The target was a DUF222 domain-containing protein from Intrasporangiaceae, a family of actinobacteria, and the sequence studied may be one domain of it. The binder was a minibinder of 64 residues, built from three helices and a short tail.

Target sequence: MSLMHFLRKQPEEPAPVERHELRQYRYLLRTAPPEALDALHLDALLVLDPAVRAIILRTAQERLQTGRDLTVDDIHRLARLMTVAEIRTPGVLVSGLVDIAHERLARAVLRQAAQTDLLDGYDTWDGMDPDLATSARRLSPPPEQLRRGA

Starting binder sequence: MRTREELLEEFRRAFAEAERRGDPGALREFFRYGRAALRATEDPRVREELGDYSDWLTIVYLFQ

Predicted structure:
């Protein structure tokens, strides 16, 4: 049994395992399929306190050149925006989140990811961000609306 | 008064034209048009769909 399997089965405590939960969330951001990340972010936003949602929204609006018209209730579009932004520019959103919002977001995502195999490979992950070519491949093809218009 | 489908079809057509020409000016015009259309509409489904287009184009195509 690998160390990764052991770590994936344990719930994380805030103080000593805070870095572990944030690192696991970062692993998902770097490796999971965009559609899976959309679902993880949507499910997380549904259970997060609206005040935490508002912090996430404000951070996105401050750091991205889009999304100024979003409200805290626009969770589907916000989930997709979070996903595409983090895949395109690793850390653009989460590095701007205050610690409590980052931690609560990560924990909410990981609760949902525990019901999947998306953390397979985490224990062999070197912690490095992907190169630009890899990020570009994850964002291709475009969303369904763009494909239907083409 | 433009219907949801008319706005989306015009938006898709403008994007396809800009992509076909490969003109950076056409892509910027498409981006500006999408934001203006998003502000003008009150239909929540049109706002969400146009917003998704605008977000994707901003993140993927305009800030690379």
């Amino acid at each position: 049994m690998s160390l990764m399997h052991f770590l994936r089965k344990q719930p994380e405590e805030p103080a000593p395992v805070e870095r572990h939960e944030l690192r696991q969330y970062r692993y998902l951001l770097r490796t999971a399929p965009p559609e899976a990340l959309d679902a993880l972010h949507l499910d997380a936003l549904l259970v997060l306190d609206p005040a935490v949602r508002a912090i996430i929204l404000r951070t996105a609006q401050e750091r991205l050149q889009t999304g100024r018209d979003l409200t805290v209730d626009d969770i589907h579009r916000l989930a997709r925006l979070m996903t595409v932004a983090e895949i395109r520019t690793p850390g653009v959103l989460v590095s701007g989140l205050v610690d409590i919002a980052h931690e609560r977001l990560a924990r909410a995502v990981l609760r949902q990811a525990a019901q999947t195999d998306l953390l397979d490979g985490y224990d062999t992950w070197d912690g490095m961000d992907p190169d630009l070519a890899t990020s570009a491949r994850r964002l291709s093809p475009p969303p369904e609306q763009l494909r239907r218009g083409a | 008064m433009r219907t949801r489908e008319e706005l989306l079809e015009e938006f898709r057509r403008a994007f396809a034209e800009a992509e076909r020409r490969g003109d950076p000016g056409a892509l910027r015009e498409f981006f500006r048009y999408g934001r203006a259309a998003l502000r003008a509409t009150e239909d929540p489904r049109v706002r969400e769909e146009l917003g998704d287009y605008s977000d994707w184009l901003t993140i993927v195509y305009l800030f690379q």

The site on the target combined helical and loop surfaces. Its helices supplied non-polar side chains (L64, L81, V84, A85, V92, L146), the arginines R63, R77, R80 and R88, and the polar Q145. Its loops supplied Q65 to D69, T89 and a proline-rich stretch from L139 to P143. A binder therefore faced greasy patches bordered by positive charge.

Structures and outcomes alike were computed: every effect on binding described here was inferred by a structure prediction model, and none was tested at the bench. The starting binder had no reliably predicted placement on the target. Each design below was compared with the best so far, called the baseline.

### Design 1: F15Y/G51S

The first design changed F15 in the binder's helix 1 to tyrosine, adding a hydroxyl to the ring, and G51 in helix 3 to serine. With the starting binder's placement uncertain, neither old residue could be assigned a target contact.

The pair ranked worse, and the starting binder remained the baseline. The new placement was uncertain too, so there were no contacts from which to draw a reason.

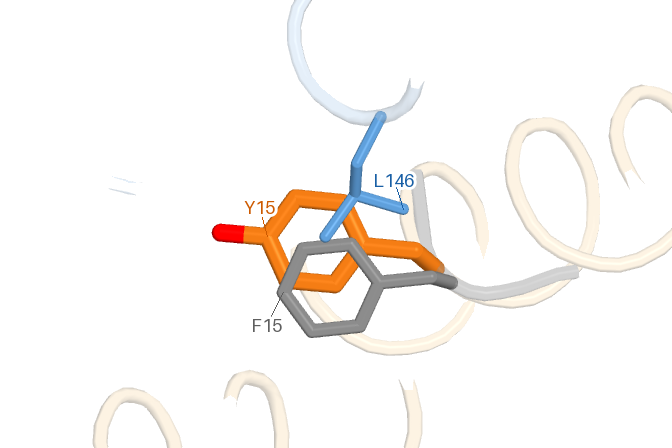
Close-up of F15Y near the target's L146, with the old side chain in gray, the new one in orange and the target's residues in blue. The close-ups each come from a single predicted structure, whose polar contacts are dashed; the discussion ignores those that don't recur across predictions.

### Design 2: Y53A/S54T

Two neighbours in the binder's helix 3 were swapped: the bulky Y53 for alanine, and S54 for the slightly larger threonine. Again, the old residues had no dependable contacts to compare.

This design came out ahead in the prediction and became the baseline. It now had a confident pose, in which A53 rested against the target's L146 and T54 made slight contact with T66. A small side chain at 53 may have let the helix sit closer, although the two swaps were not separated.

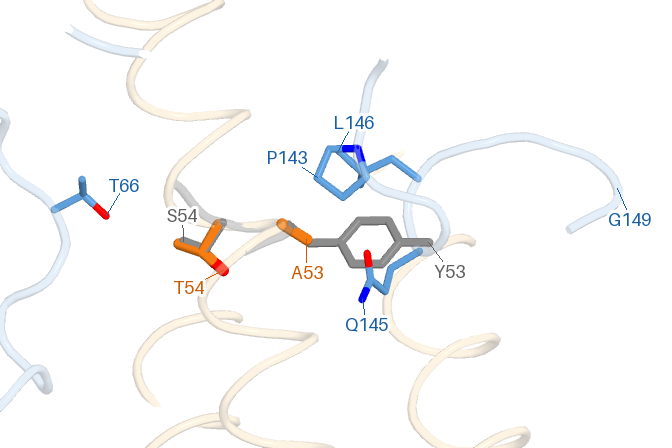
Close-up of Y53A/S54T, with the target's T66, P143, Q145, L146 and G149.

### Design 3: W56F

W56, in the binder's helix 3, lay against the target's V84, P142, P143 and L146. The swap to phenylalanine kept an aromatic ring but made it smaller.

The design ranked worse, and the baseline was unchanged. The model no longer placed the binder with confidence. Phenylalanine probably offered too little surface to cover the same non-polar patch.

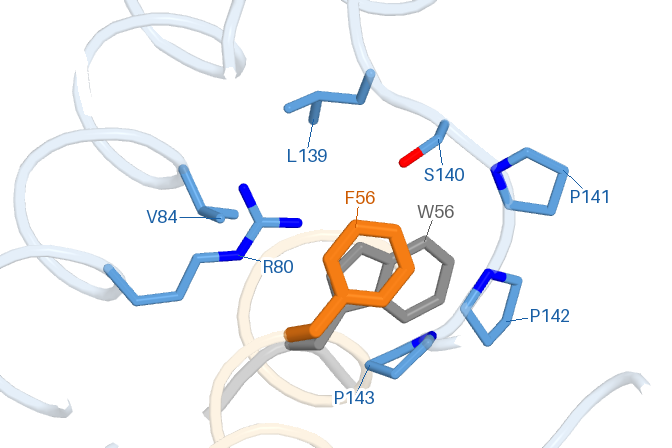
Close-up of W56F, with the target's R80, V84, L139, S140, P141, P142 and P143.

### Design 4: R12F/G51V/A53S

Here three binder residues changed. In helix 1, R12 hydrogen-bonded through its side chain to the backbone of the target's Q145, and it became phenylalanine. In helix 3, G51, which only grazed R77, became valine, and A53, which sat against L146, became serine.

The design ranked far worse and was not carried forward. Its placement was lost, leaving no new contacts to read. Phenylalanine cannot replace arginine's charge or its hydrogen bond, which may have contributed, but the three swaps cannot be told apart.

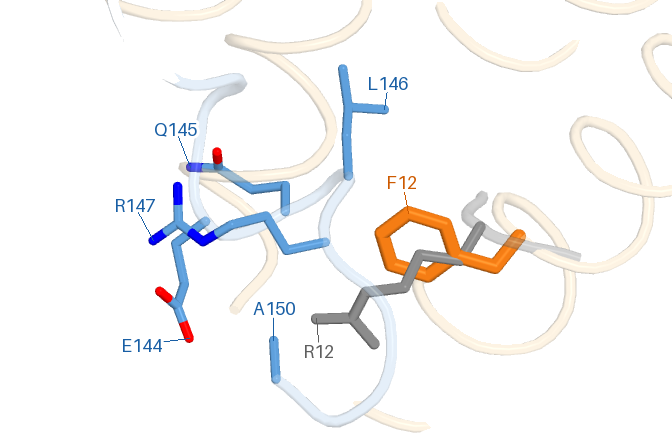
Close-up of R12F, laid onto the earlier design's pose, with the target's E144, Q145, L146, R147 and A150.

### Design 5: L8G/F63W

L8, in the binder's helix 1, touched the target's Q145, and F63, in the tail, covered L64 and V92. Glycine replaced the leucine, and the larger tryptophan replaced the phenylalanine.

The pair came out far behind in the prediction, so the baseline stood. No dependable pose remained. Glycine has no side chain to make L8's contact and tends to loosen a helix, which is one plausible cause; the effect of tryptophan was not isolated.

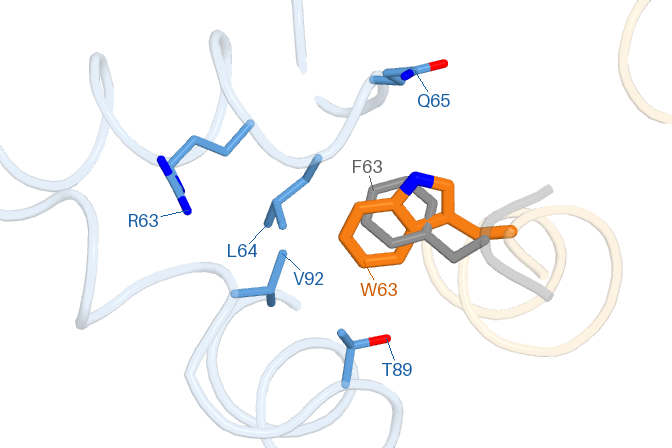
Close-up of F63W, with the target's R63, L64, Q65, T89 and V92.

### Design 6: E48P/I59P

Both swaps put proline into the binder's helix 3. E48 had lain along the target's R77 and formed a salt bridge with R80, while I59 had nestled among L64, L81, V84, A85 and R88.

This design ranked far worse, leaving the baseline in place. The confident placement disappeared. Proline disrupts the hydrogen bonding within a helix, so the two together probably disturbed the segment that carried much of the predicted interface.

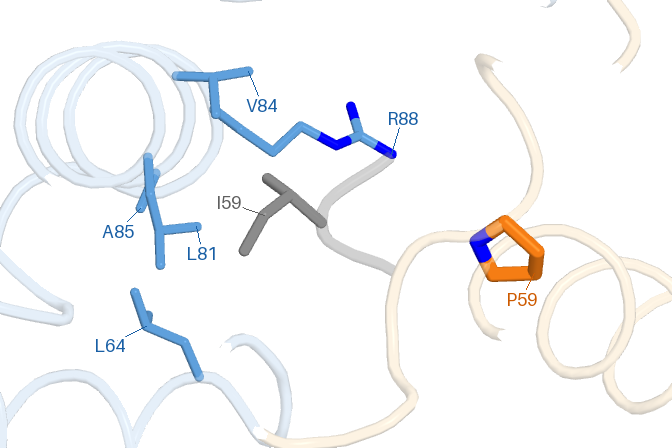
Close-up of I59P, laid onto the earlier design's pose, with the target's L64, L81, V84, A85 and R88.

### Design 7: L38Q/G51Y/W56L

L38, in the binder's helix 2, made slight contact with the target's D69 and became glutamine. In helix 3, G51, close to R77, became tyrosine, and W56, set against V84, P142, P143 and L146, became leucine.

The triple swap came out far behind, and the baseline was kept. Its pose was not reliable. Losing tryptophan's broad aromatic surface is a likely contributor, though the design does not show how much each swap cost.

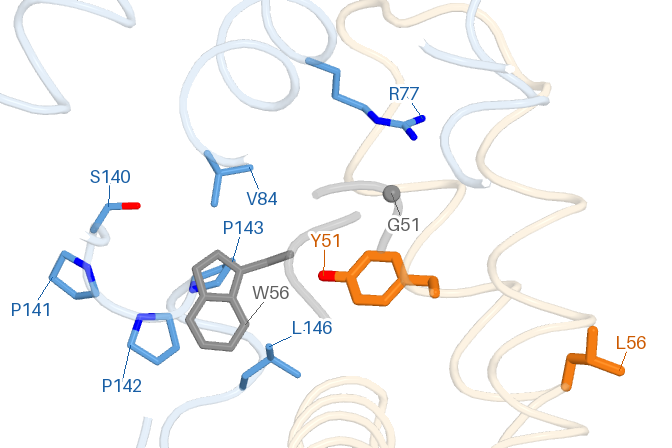
Close-up of W56L and G51Y, laid onto the earlier design's pose, with the target's R77, V84, S140, P141, P142, P143 and L146.

### Design 8: A53T/I59V

Two modest changes were made in the binder's helix 3. A53, against the target's L146, became the larger threonine, and I59, among L64, L81, V84, A85 and R88, became the slightly smaller valine.

Modest or not, the pair ranked far worse, and the baseline did not move. With no confident pose to inspect, the contacts could not explain the size of the drop or assign it to either swap.

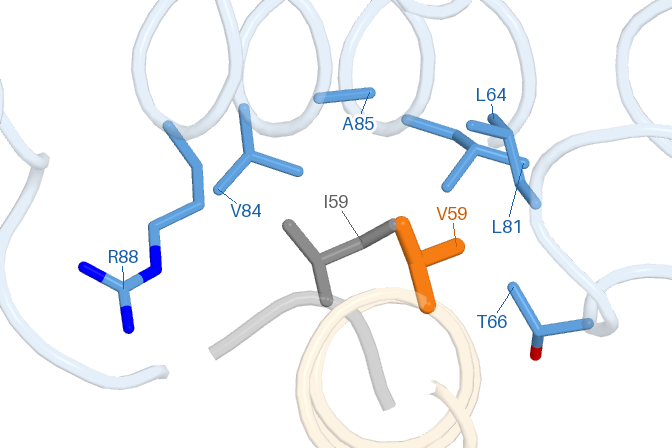
Close-up of I59V, laid onto the earlier design's pose, with the target's L64, T66, L81, V84, A85 and R88.

### Design 9: F63L

F63, in the binder's tail, covered the target's L64 and V92. This design replaced it with leucine, which is smaller but still non-polar.

It ranked level with the baseline, which was retained. L63 kept its contact with L64 and met Q65 in place of V92, while W56 also reached P141. At this edge of the site, a non-polar side chain seemed to matter more than an aromatic one.

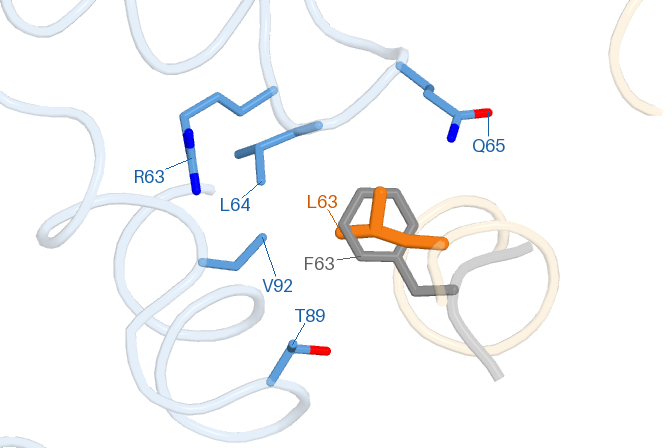
Close-up of F63L, with the target's R63, L64, Q65, T89 and V92.

### Design 10: W56Y/F63N

In the binder's helix 3, W56 lay on the target's V84, P142, P143 and L146, and it became tyrosine. In the tail, F63, on L64 and V92, became asparagine.

The design ranked worse and was set aside. Y56 still covered V84, P142 and P143, added P141 and formed a side-chain hydrogen bond to the backbone of S140, but it lost L146. N63 hydrogen-bonded to R88, and I59 met T66. The new polar contacts apparently did not repay the lost non-polar ones.

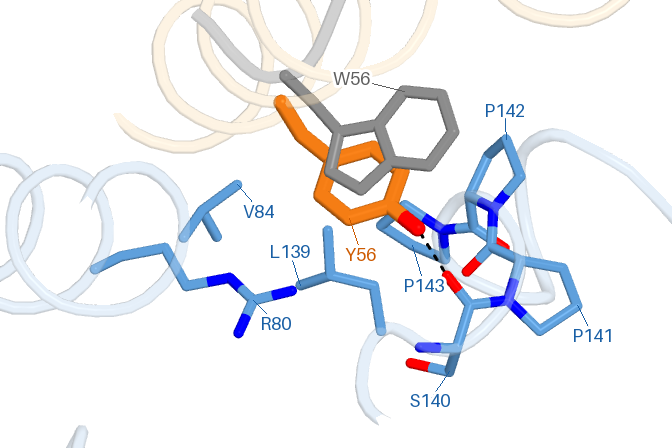
Close-up of W56Y, with the target's R80, V84, L139, S140, P141, P142 and P143.

### Design 11: R35D

R35, in the binder's helix 2, used its side chain to hydrogen-bond to the backbone of the target's Q65. Aspartate reversed its charge and shortened it.

The swap made little difference to the ranking, and the baseline stayed. D35 had no steady target contact, and W56 lost L146, while the backbone of E49 gained a hydrogen bond to Q145. The bond from R35 was probably not essential to the predicted interface.

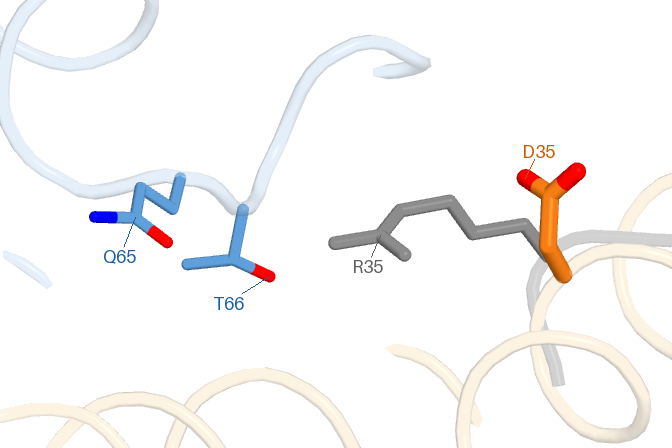
Close-up of R35D, with the target's Q65 and T66.

### Design 12: D55S

D55, in the binder's helix 3, formed a salt bridge with the target's R77, hydrogen-bonded to T66 and lay against T66 and L81. Serine is smaller and uncharged.

This single swap came out far behind in the prediction, and the baseline held. The pose was no longer confident. Serine can hydrogen-bond but cannot form a salt bridge, so the missing negative charge is the likeliest reason.

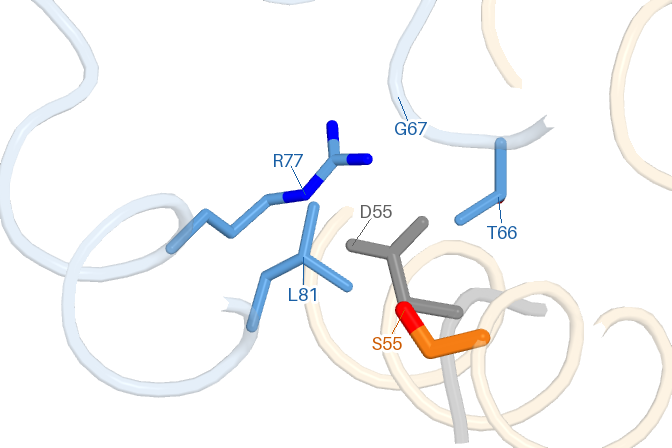
Close-up of D55S, laid onto the earlier design's pose, with the target's T66, G67, R77 and L81.

### Design 13: R12E

R12, in the binder's helix 1, held the backbone of the target's Q145 through a side-chain hydrogen bond. Glutamate replaced its positive charge with a negative one.

The design ranked far worse, so R12 was kept. The binder's placement became uncertain. The reversed charge probably suited this part of the target poorly.

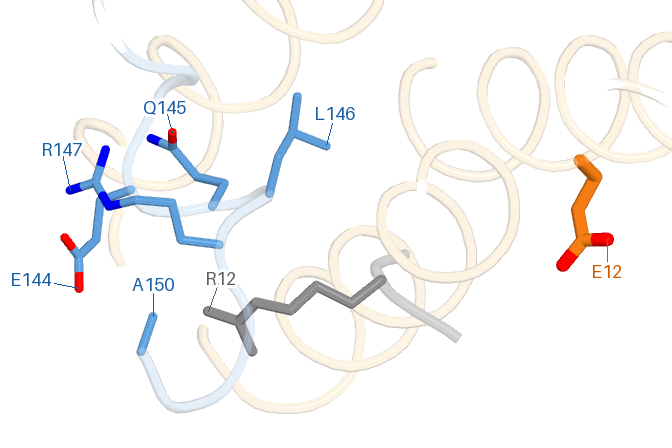
Close-up of R12E, laid onto the earlier design's pose, with the target's E144, Q145, L146, R147 and A150.

### Design 14: F30V/A37T/I59V

F30 and A37, in the binder's helix 2, had no steady target contact; they became valine and threonine. In helix 3, I59, which touched L64, L81, V84, A85 and R88, became valine.

The triple swap came out far ahead and replaced the baseline. V59 kept only V84 and A85, and positions 30 and 37 still made no steady contact. F11 gained Q145, W56 gained P141 and V60 gained R88. Against that, R12 and R35 lost their hydrogen bonds to the target's backbone, and E48 lost its contact with R77. These mixed changes do not explain so large a gain, and no single swap can be credited.

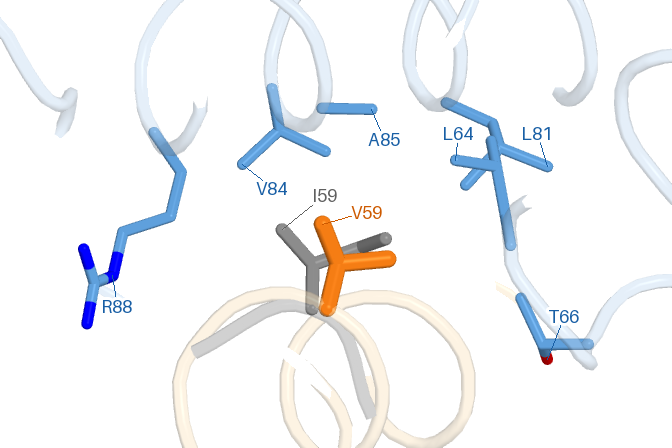
Close-up of I59V, with the target's L64, T66, L81, V84, A85 and R88.

### Design 15: T58M

T58, in the binder's helix 3, rested on the target's T66. Methionine offered a longer, less polar side chain.

The swap ranked better and became the new baseline. M58 covered both Q65 and T66. F31 also met T66, the side chain of D55 hydrogen-bonded to the backbone of G67, and the backbone of R47 bonded to R77, while D52 lost R80. Methionine's extra length probably accounts for its wider contact.

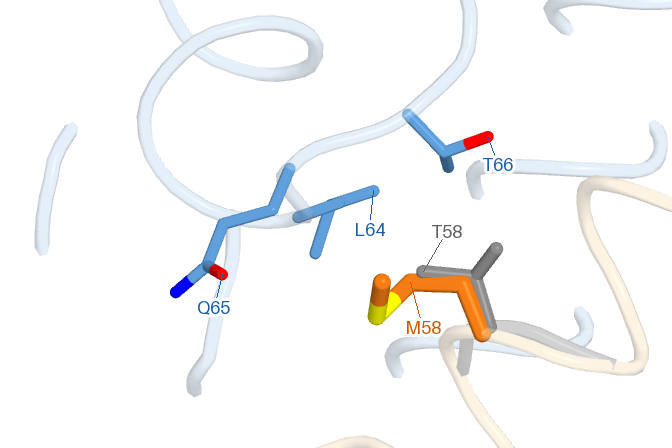
Close-up of T58M, with the target's L64, Q65 and T66.

### Design 16: F11Y

F11, in the binder's helix 1, lay against the target's Q145 and L146. Tyrosine kept the ring and added a hydroxyl.

The two ranked about equal, and the baseline was kept. Y11 held Q145 but lost L146, which A53 now touched, and E19 met R148. Preserving the aromatic ring may have been enough to keep the ranking steady.

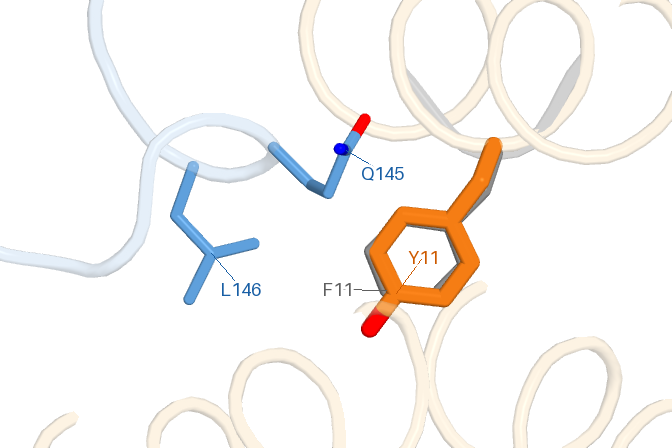
Close-up of F11Y, with the target's Q145 and L146.

### Design 17: L57V/F63L

L57, in the binder's helix 3, made only light contact with the target's L146 and became valine. In the tail, F63 touched R63, L64, Q65 and V92 and became leucine.

This pair came out ahead and was carried forward as the baseline. V57 now sat firmly against L146, and L63 kept L64 and Q65. R12 hydrogen-bonded to Q145, L50 met Q145 and D52 regained R80, though E48 lost its salt bridge with R80. R47 and D55 also lost their hydrogen bonds to R77 and G67. F63L alone had ranked level on an earlier baseline, which hints at a role for L57V without proving it.

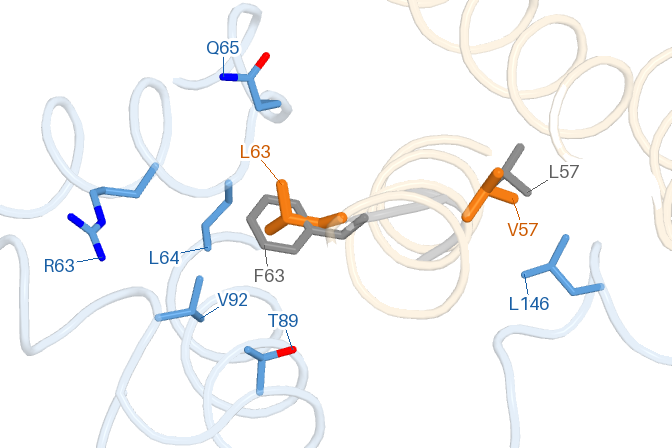
Close-up of F63L and L57V, with the target's R63, L64, Q65, T89, V92 and L146.

### Design 18: L38Q

L38, in the binder's helix 2, lay against the target's D69. Glutamine, similar in size but polar, was tested there alone.

It ranked worse, and leucine stayed. Q38 hydrogen-bonded to D69, and E48 touched R77. R12 turned from Q145 to R147, while F11 and L50 lost Q145. The new hydrogen bond apparently did not offset the contacts lost in helices 1 and 3.

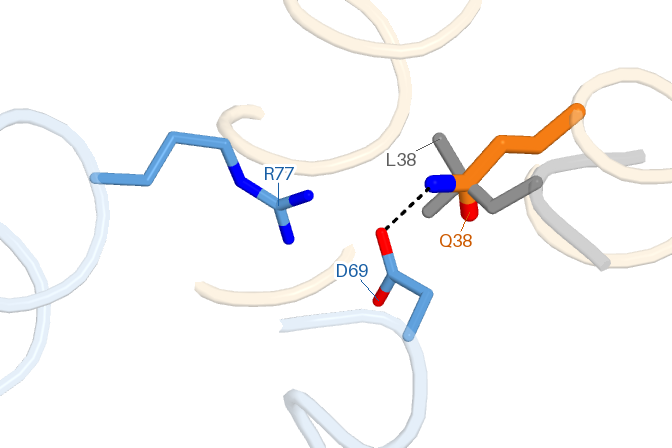
Close-up of L38Q, with the target's D69 and R77.

### Design 19: F15L/W56L

Leucine replaced two aromatic residues of the binder: F15 in helix 1, which touched the target's L146, and W56 in helix 3, which spanned V84, L139, P141, P142, P143 and L146.

The pair ranked worse, and the baseline stood. L15 kept L146. L56 touched L81, V84, P143, Q145 and L146 but gave up L139, P141 and P142. D52 gained contacts with R77 and Q145, whereas F11 lost both its contacts and R12 its hydrogen bond. Leucine's smaller surface probably could not span the proline-rich loop as tryptophan had.

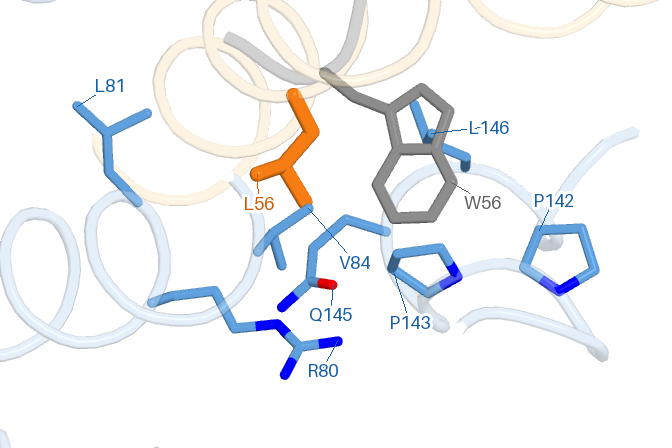
Close-up of W56L, with the target's R80, L81, V84, P142, P143, Q145 and L146.

### The best design

The best design overall was the one formed by L57V/F63L on the earlier gains. It ranked far better than the starting binder, with a confident predicted interface.

Final binder sequence: MRTREELLEEFRRAFAEAERRGDPGALREVFRYGRATLRATEDPRVREELGDATDWVMVVYLLQ

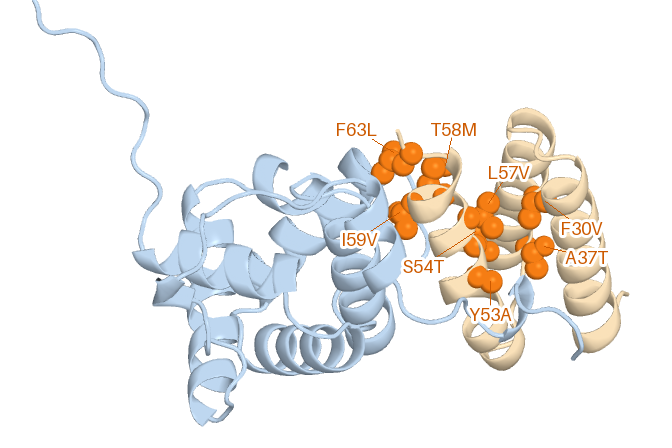
The whole final complex, with the target in pale blue, the binder in pale orange and the side chains that differ from the start shown as orange spheres.

### What this target wants from a binder

The predictions favored a binder whose helix 3 carried most of the interface. Position 56 called for tryptophan, broad enough to cover V84, L146 and the proline-rich loop: phenylalanine fell behind alone, and tyrosine and leucine did so in combinations. Position 55 called for aspartate, which paired with the target's R77. In the final design, D52 formed a similar salt bridge with R80.

Around these, the helix favored fitted non-polar side chains. Methionine at 58 was supported by a swap made alone. Alanine at 53 and valine at 57 and 59 belonged to the best design, but their separate effects remain unknown; valine at 59 also appeared in a design that fell far behind. The tail accepted leucine or phenylalanine at 63.

Helix 1 favored arginine at 12 and an aromatic residue at 11, where phenylalanine and tyrosine ranked level. The hydrogen bond from R12 came and went among the better designs, so it cannot be the whole reason for keeping arginine. In helix 2, leucine at 38 was preferred to glutamine, whereas position 35 tolerated a reversal of charge.

The predictions advised against shrinking W56, removing the charge of D55 or reversing that of R12. Proline within helix 3, glycine at 8 and larger residues at G51 appeared only in designs that fell behind, but always alongside other swaps, so the case against each is weaker.